The target was the RlpA-like protein double-psi beta-barrel domain-containing protein from Ceratobasidium.

Target sequence: MFSKVFAVATALVGAGSMLTGAAALPANITESAIAARAIDPAGTHTGQLTYFEIGLGACGWWNRNDEWVAAISHELYDNYPGYAGGNPNNNPVCGRTASITYGGKTITVGIVDRCEGCALWDVDLSPSAFQQFAPLASGRLYGATWHFN

Starting minibinder sequence: QTTHRLVLRIRKKPGPPDDDDDDVDYEVQIMLLDPDGNITFMISKRFNKKPERDEILEAFREQLAQVGVTEEDFRRVLDLSKDNQRSLLIPLN

All structures and binding changes were predicted by a model, not measured in the laboratory.

The first step changed S to M at position 44, in binder strand 3, where serine lay against target E116. After this substitution, the binder was predicted to hold the target more loosely than the running best, the starting design. No reliable pose emerged; the site may have had little room for a longer side chain.

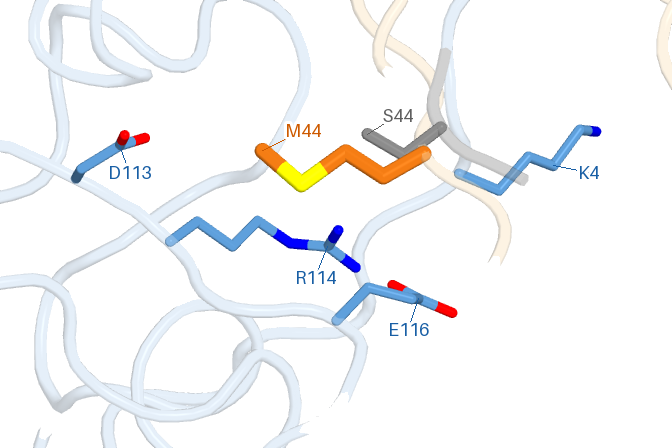
S to M at position 44 near target R114 and E116, with the old side chain gray, the new one orange and target residues blue. Dashes in these pictures mark polar contacts in a single prediction; some don't hold up in repeat predictions, and the text doesn't count them.

Step 2 combined K to R at position 13 (strand 1) with R to Q at position 86 and P to L at position 91 (both strand 4). Only K13 had made steady contacts, touching target T50 and hydrogen-bonding to the G117 backbone, near the like-charged R140. Introducing the three improved predicted binding, and this variant became the running best.

R13 hydrogen-bonded to target T50 and G117, lay against C115 and C118, and formed a salt bridge with D124. Q86 reached target G55 and L56, while L91 made no steady contact. The pose shifted, separating binder R5 from target W62 and breaking the bonds from binder R11 and N84 to target D113 and E53, respectively. Arginine's broad, hydrogen-donating tip plausibly helped, but no substitution was tested alone.

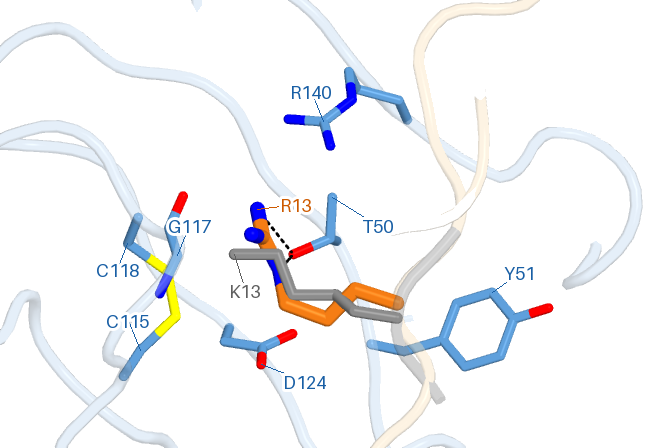
K to R at position 13, with target T50, C115, G117, C118 and D124.

Step 3 changed R to M at position 9 (strand 1). Arginine had touched target F52, hydrogen-bonded to the E53 backbone and paired with D113. The substitution yielded a binder predicted to grip less firmly than the running best. Methionine only touched target E53, and in the shifted pose binder R11 traded target D124 for D113. This acidic patch probably preferred a positive hydrogen-bond donor.

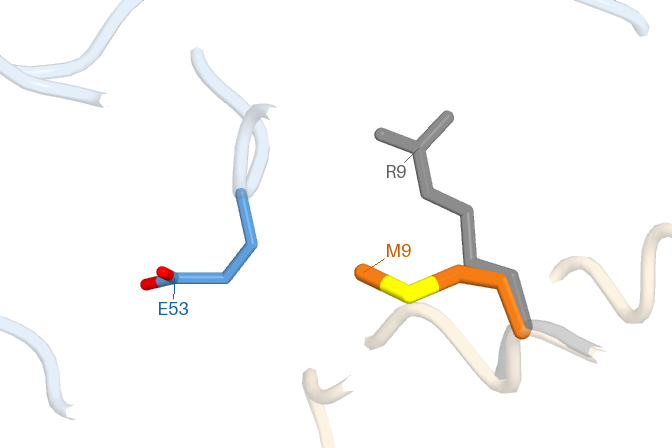
R to M at position 9 beside target E53, with the old binder laid onto the new pose.

Step 4 changed I to Y at position 39, a loop residue nestled against target A58, G60, P88 and N89, its backbone hydrogen-bonded to N89. The variant's predicted binding fell far short of the running best. No dependable pose was found, possibly because the ring was too bulky for this niche.

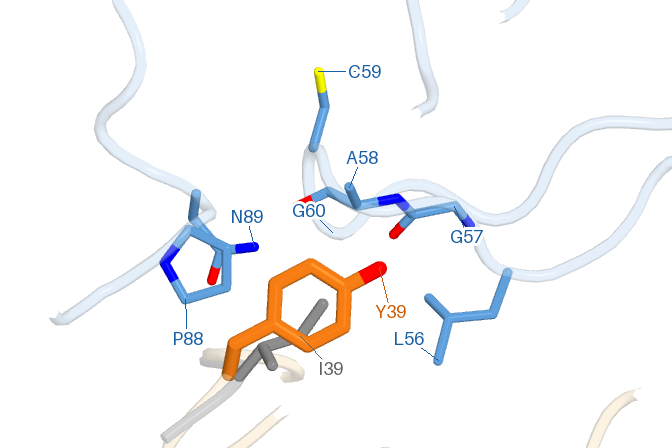
I to Y at position 39, superimposed on the earlier pose, near target A58, G60, P88 and N89.

Step 5 changed R to L at position 9, again replacing the arginine that engaged target F52, E53 and D113. Afterwards, the modelled hold was looser than that of the running best. The pose moved and leucine found no steady partner, suggesting, as methionine had, that a hydrophobic side chain could not replace the polar interactions.

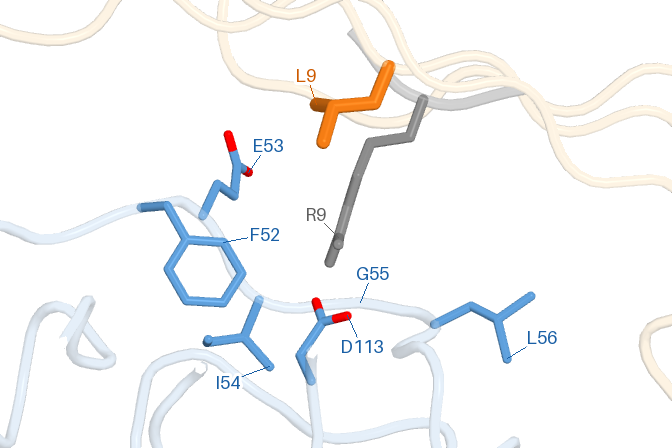
R to L at position 9, with target F52, E53 and D113.

Step 6 changed M to V at position 31 (strand 2), which rested on target L56. Introducing valine brought no appreciable shift in predicted binding, and it was not kept. Although the pose moved, valine still reached target L56, so a smaller hydrophobic residue apparently sufficed.

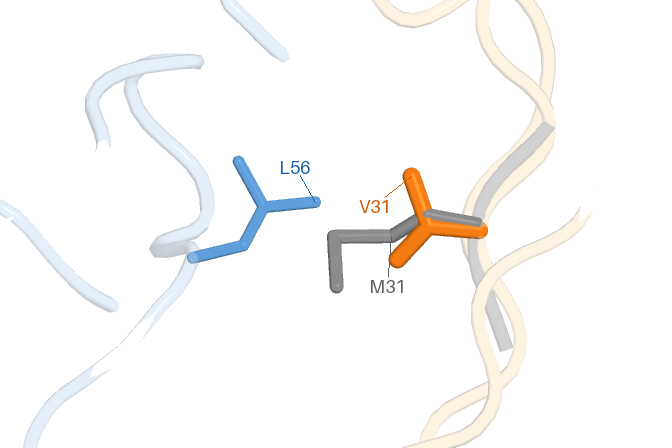
M to V at position 31 beside target L56, with the old binder laid onto the new pose.

Step 7 changed N to H at position 38, a loop residue that grazed target N87 and N89. This yielded a binder expected to grip about as firmly as the running best, which was retained. Histidine brushed target N89, and a pose shift took binder R9 off target F52. So marginal a contact probably contributed little.

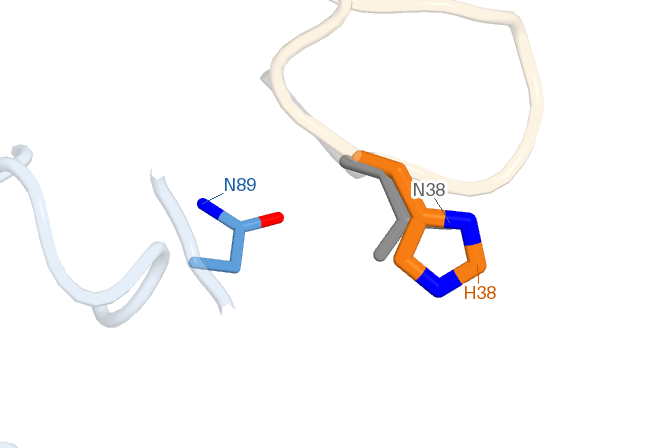
N to H at position 38 beside target N89, with the old binder laid onto the new pose.

Step 8 changed F to V at position 41 (strand 3), which had no consistent target contact. The variant's predicted binding paralleled the running best, and it was set aside. Valine also stayed out of the interface, probably explaining the tolerance, although the pose shifted and binder R9 again left target F52.

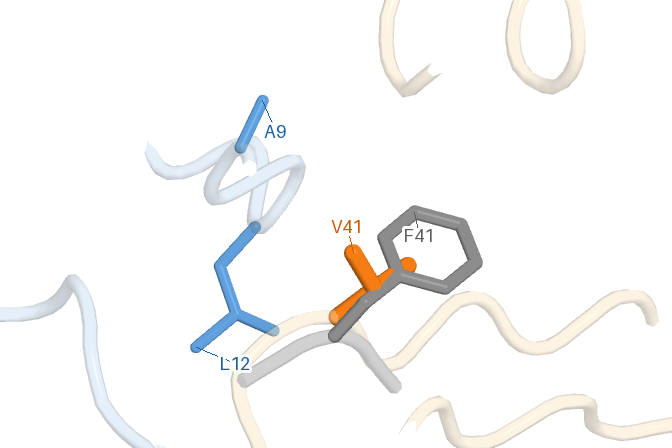
F to V at position 41, with target A9 and L12.

Step 9 combined P to W at position 14 (strand 1), L to S at position 33 (strand 2) and S to E at position 44. P14 had touched target Y51 and G139, with a backbone hydrogen bond to R140; binder L33 and S44 had met target L56 and E116, respectively. Introducing these brought a large decline in predicted binding, with no trustworthy pose. Crowding, lost hydrophobic contact or repulsion from target E116 could each have contributed.

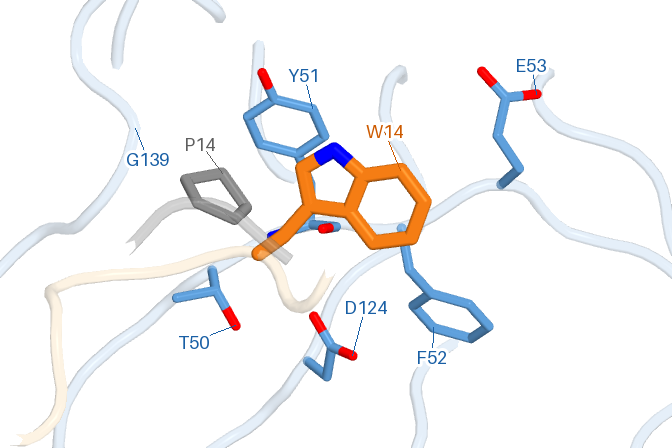
P to W at position 14, superimposed on the earlier pose, near target T50, Y51 and G139.

Step 10 changed I to P at position 43 (strand 3), which had no steady target partner. This yielded a binder predicted to grip far less firmly than the running best, and its placement was uncertain. Proline lacks a backbone amide hydrogen and may have disrupted the strand carrying binder M42 and S44, both interface residues.

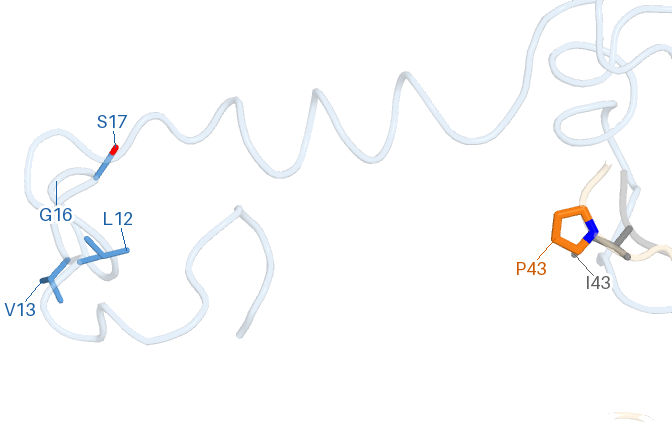
I to P at position 43, with target L12, V13, G16 and S17.

Step 11 changed R to L at position 11 (strand 1). Arginine had lain against target F52, hydrogen-bonded to the R114 backbone and paired with D124. The variant greatly underperformed the running best in predicted binding and gave no reliable pose. A positive charge near the target's aspartates was probably important.

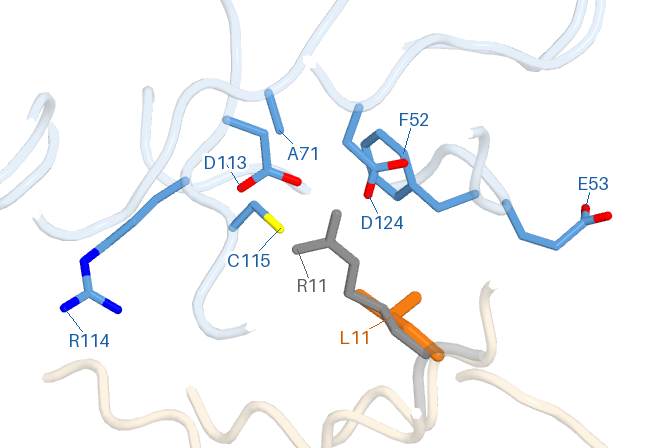
R to L at position 11, with target F52, D113, R114 and D124.

Step 12 changed R to D at position 13, where arginine engaged target T50, C115, G117, C118 and D124. After the substitution, the binder was predicted to hold on far more loosely than the running best. The complex was not confidently modelled; a short, acidic side chain would likely lose reach and repel target D124.

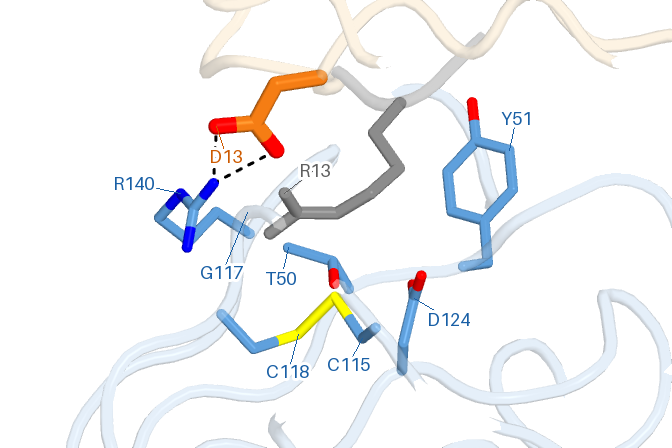
R to D at position 13, with target T50, G117, D124 and R140.

Step 13 combined D to N at position 25 (strand 2), Q to Y at position 66 (helix 1) and Q to E at position 86. D25 had grazed target G117, binder Q66 had lacked steady contact, and Q86 had touched target G55 and L56, hydrogen-bonding to the latter's backbone. Introducing the set produced a steep decline in predicted binding. Without a credible pose, the cause could not be assigned.

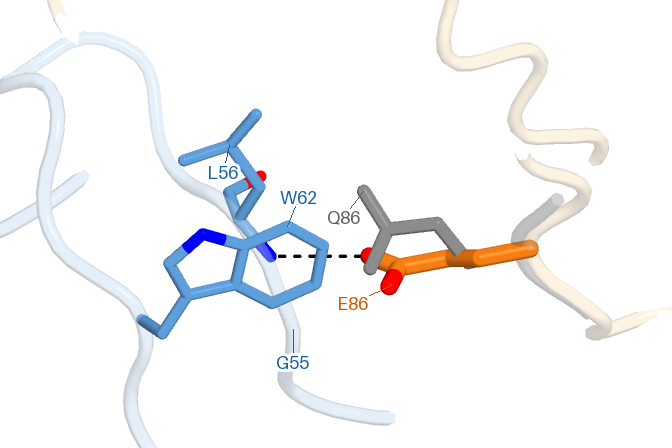
Q to E at position 86, with target G55, L56 and W62.

Step 14 changed H to Y at position 4 (strand 1), which made no sustained target contact. This yielded a binder predicted to grip far more firmly, and it became the running best. Tyrosine made no steady contact either, but the pose shifted: binder R11 regained target D113, binder R13 settled against target T50, and the binder's G15 backbone hydrogen-bonded to target R140. Binder Q86 let go of target L56. The effect was presumably indirect, and the contacts did not reveal how tyrosine caused it.

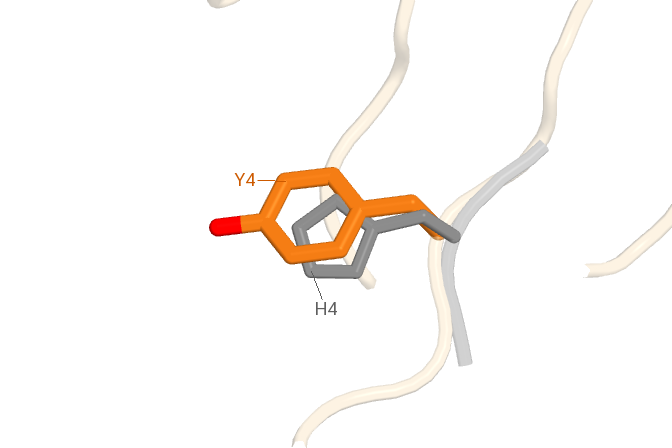
H to Y at position 4, with no target residue close enough to draw.

Step 15 combined R to K at position 9, M to Y at position 31 and I to S at position 39. The arginine had engaged target F52, E53, L56 and D113; the methionine, L56; and the isoleucine, A58, G60, P88 and N89. The variant's predicted binding roughly matched the running best, and it was not kept.

K9 retained only the hydrogen bond to the target's L56 backbone, and S39 only its backbone bond to target N89, while Y31 covered target L56 and G57. Elsewhere, binder S44 gained hydrogen bonds to target R114 and E116, and binder N38 lost its bond to target N89. Gains may have offset losses.

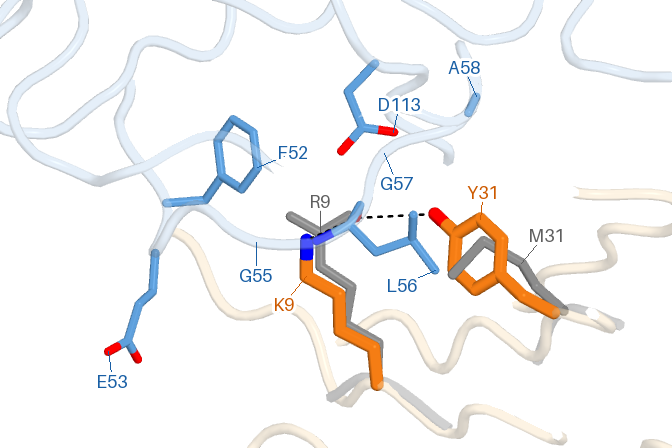
R to K at position 9 and M to Y at position 31, with target L56, G57 and D113.

Step 16 combined R to L at position 11, L to N at position 33 and R to F at position 46 (strand 3). R11 had engaged target F52, D113 and D124, while binder L33 and R46 had touched target L56 and G117, respectively. After these substitutions, the predicted hold was far looser than that of the running best, with no dependable pose. Leucine at position 11 had already been damaging alone and may have accounted for the loss.

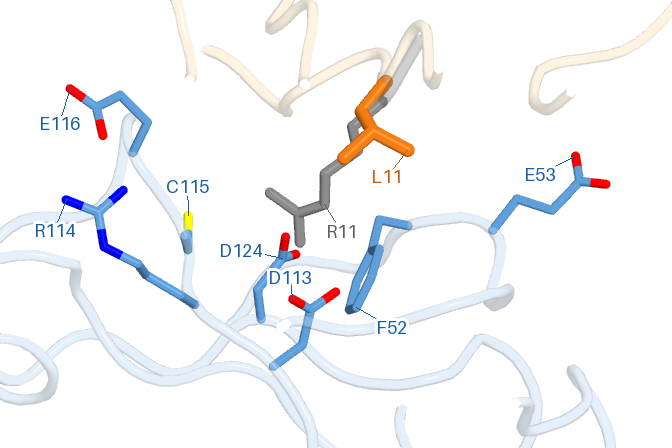
R to L at position 11, superimposed on the earlier pose, near target F52, D113 and D124.

Step 17 combined K to R at position 12 (strand 1), E to H at position 27 (strand 2) and S to N at position 44. K12 had skimmed target Y51, F52 and E53. Binder E27 and S44 had both touched target E116, the glutamate hydrogen-bonding to its backbone despite their like charges. Introducing the three caused a large decline in predicted binding.

R12 had no steady partner. H27 touched target E116 and G117 without the hydrogen bond, and binder N44 stayed against target E116. Binder R9 lost target F52 and E53, and binder R13 no longer packed against target T50. These scattered losses may have outweighed any relief of repulsion.

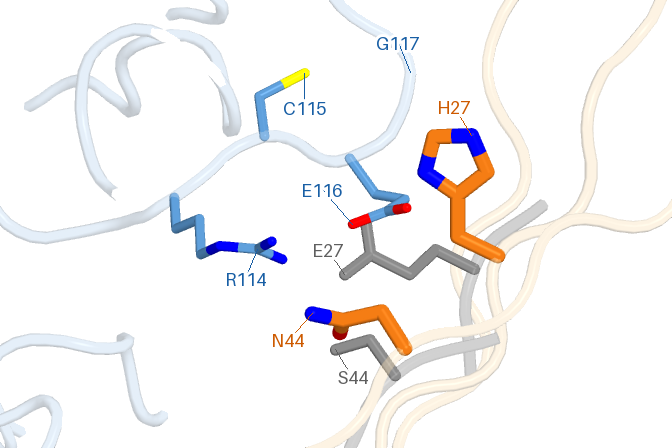
E to H at position 27 and S to N at position 44, with target E116 and G117.

Step 18 changed R to K at position 11, where arginine touched target F52 and paired with D113 and D124. This yielded a binder predicted to grip more firmly, which became the running best. Lysine kept target F52 and D113, gave up D124 and hydrogen-bonded to the R114 backbone. Binder R9 moved its packing from target F52 to L56, and the charges of binder E27 and target E116 drew apart. Unlike leucine, lysine preserved the positive charge, and its smaller tip perhaps fitted better than arginine's.

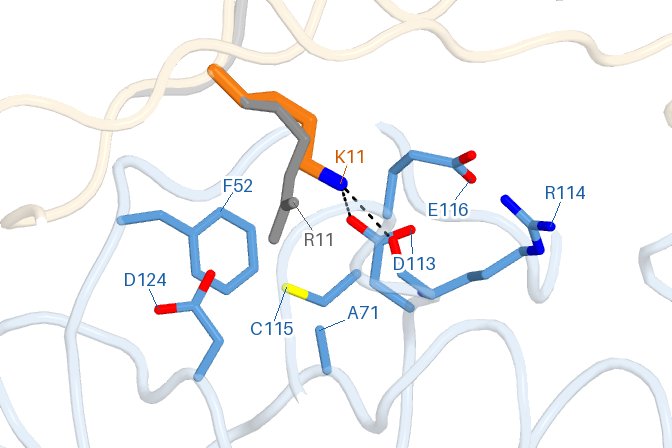
R to K at position 11, with target F52, D113, R114 and D124.

The best design overall came from step 18. It carried Y4, K11, R13, Q86 and L91 and was predicted to bind far better than the starting design, with a confidently modelled interface.

Final sequence: QTTYRLVLRIKKRPGPPDDDDDDVDYEVQIMLLDPDGNITFMISKRFNKKPERDEILEAFREQLAQVGVTEEDFRRVLDLSKDNQQSLLILLN

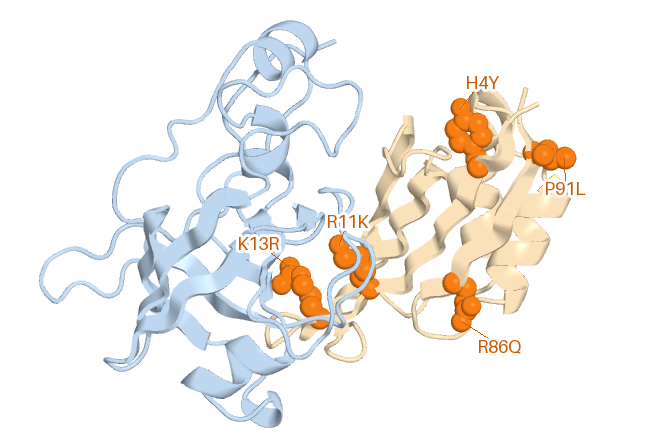
The final complex, with the target pale blue, the binder pale orange and side chains that differ from the start as orange spheres.

Overall, the predictions favored positive side chains along binder strand 1, facing target D113, D124 and nearby backbone groups: arginine at position 9, lysine at 11 and arginine at 13, the last adopted only in combination. Tyrosine at position 4 helped without steady target contact. In the favored design, hydrophobic V7, M31 and L33 surrounded target L56, binder I39 and M42 covered target A58 and P88, and binder P14 rested against target Y51 and G139. Binder E27, R46 and the small S44 met target E116.

The predictions disfavored hydrophobic residues at binder positions 9 and 11, aspartate at 13, a bulky ring at 39, proline at 43 and, less conclusively, larger side chains in general at 44. They tolerated valine at positions 31 and 41 and histidine at 38.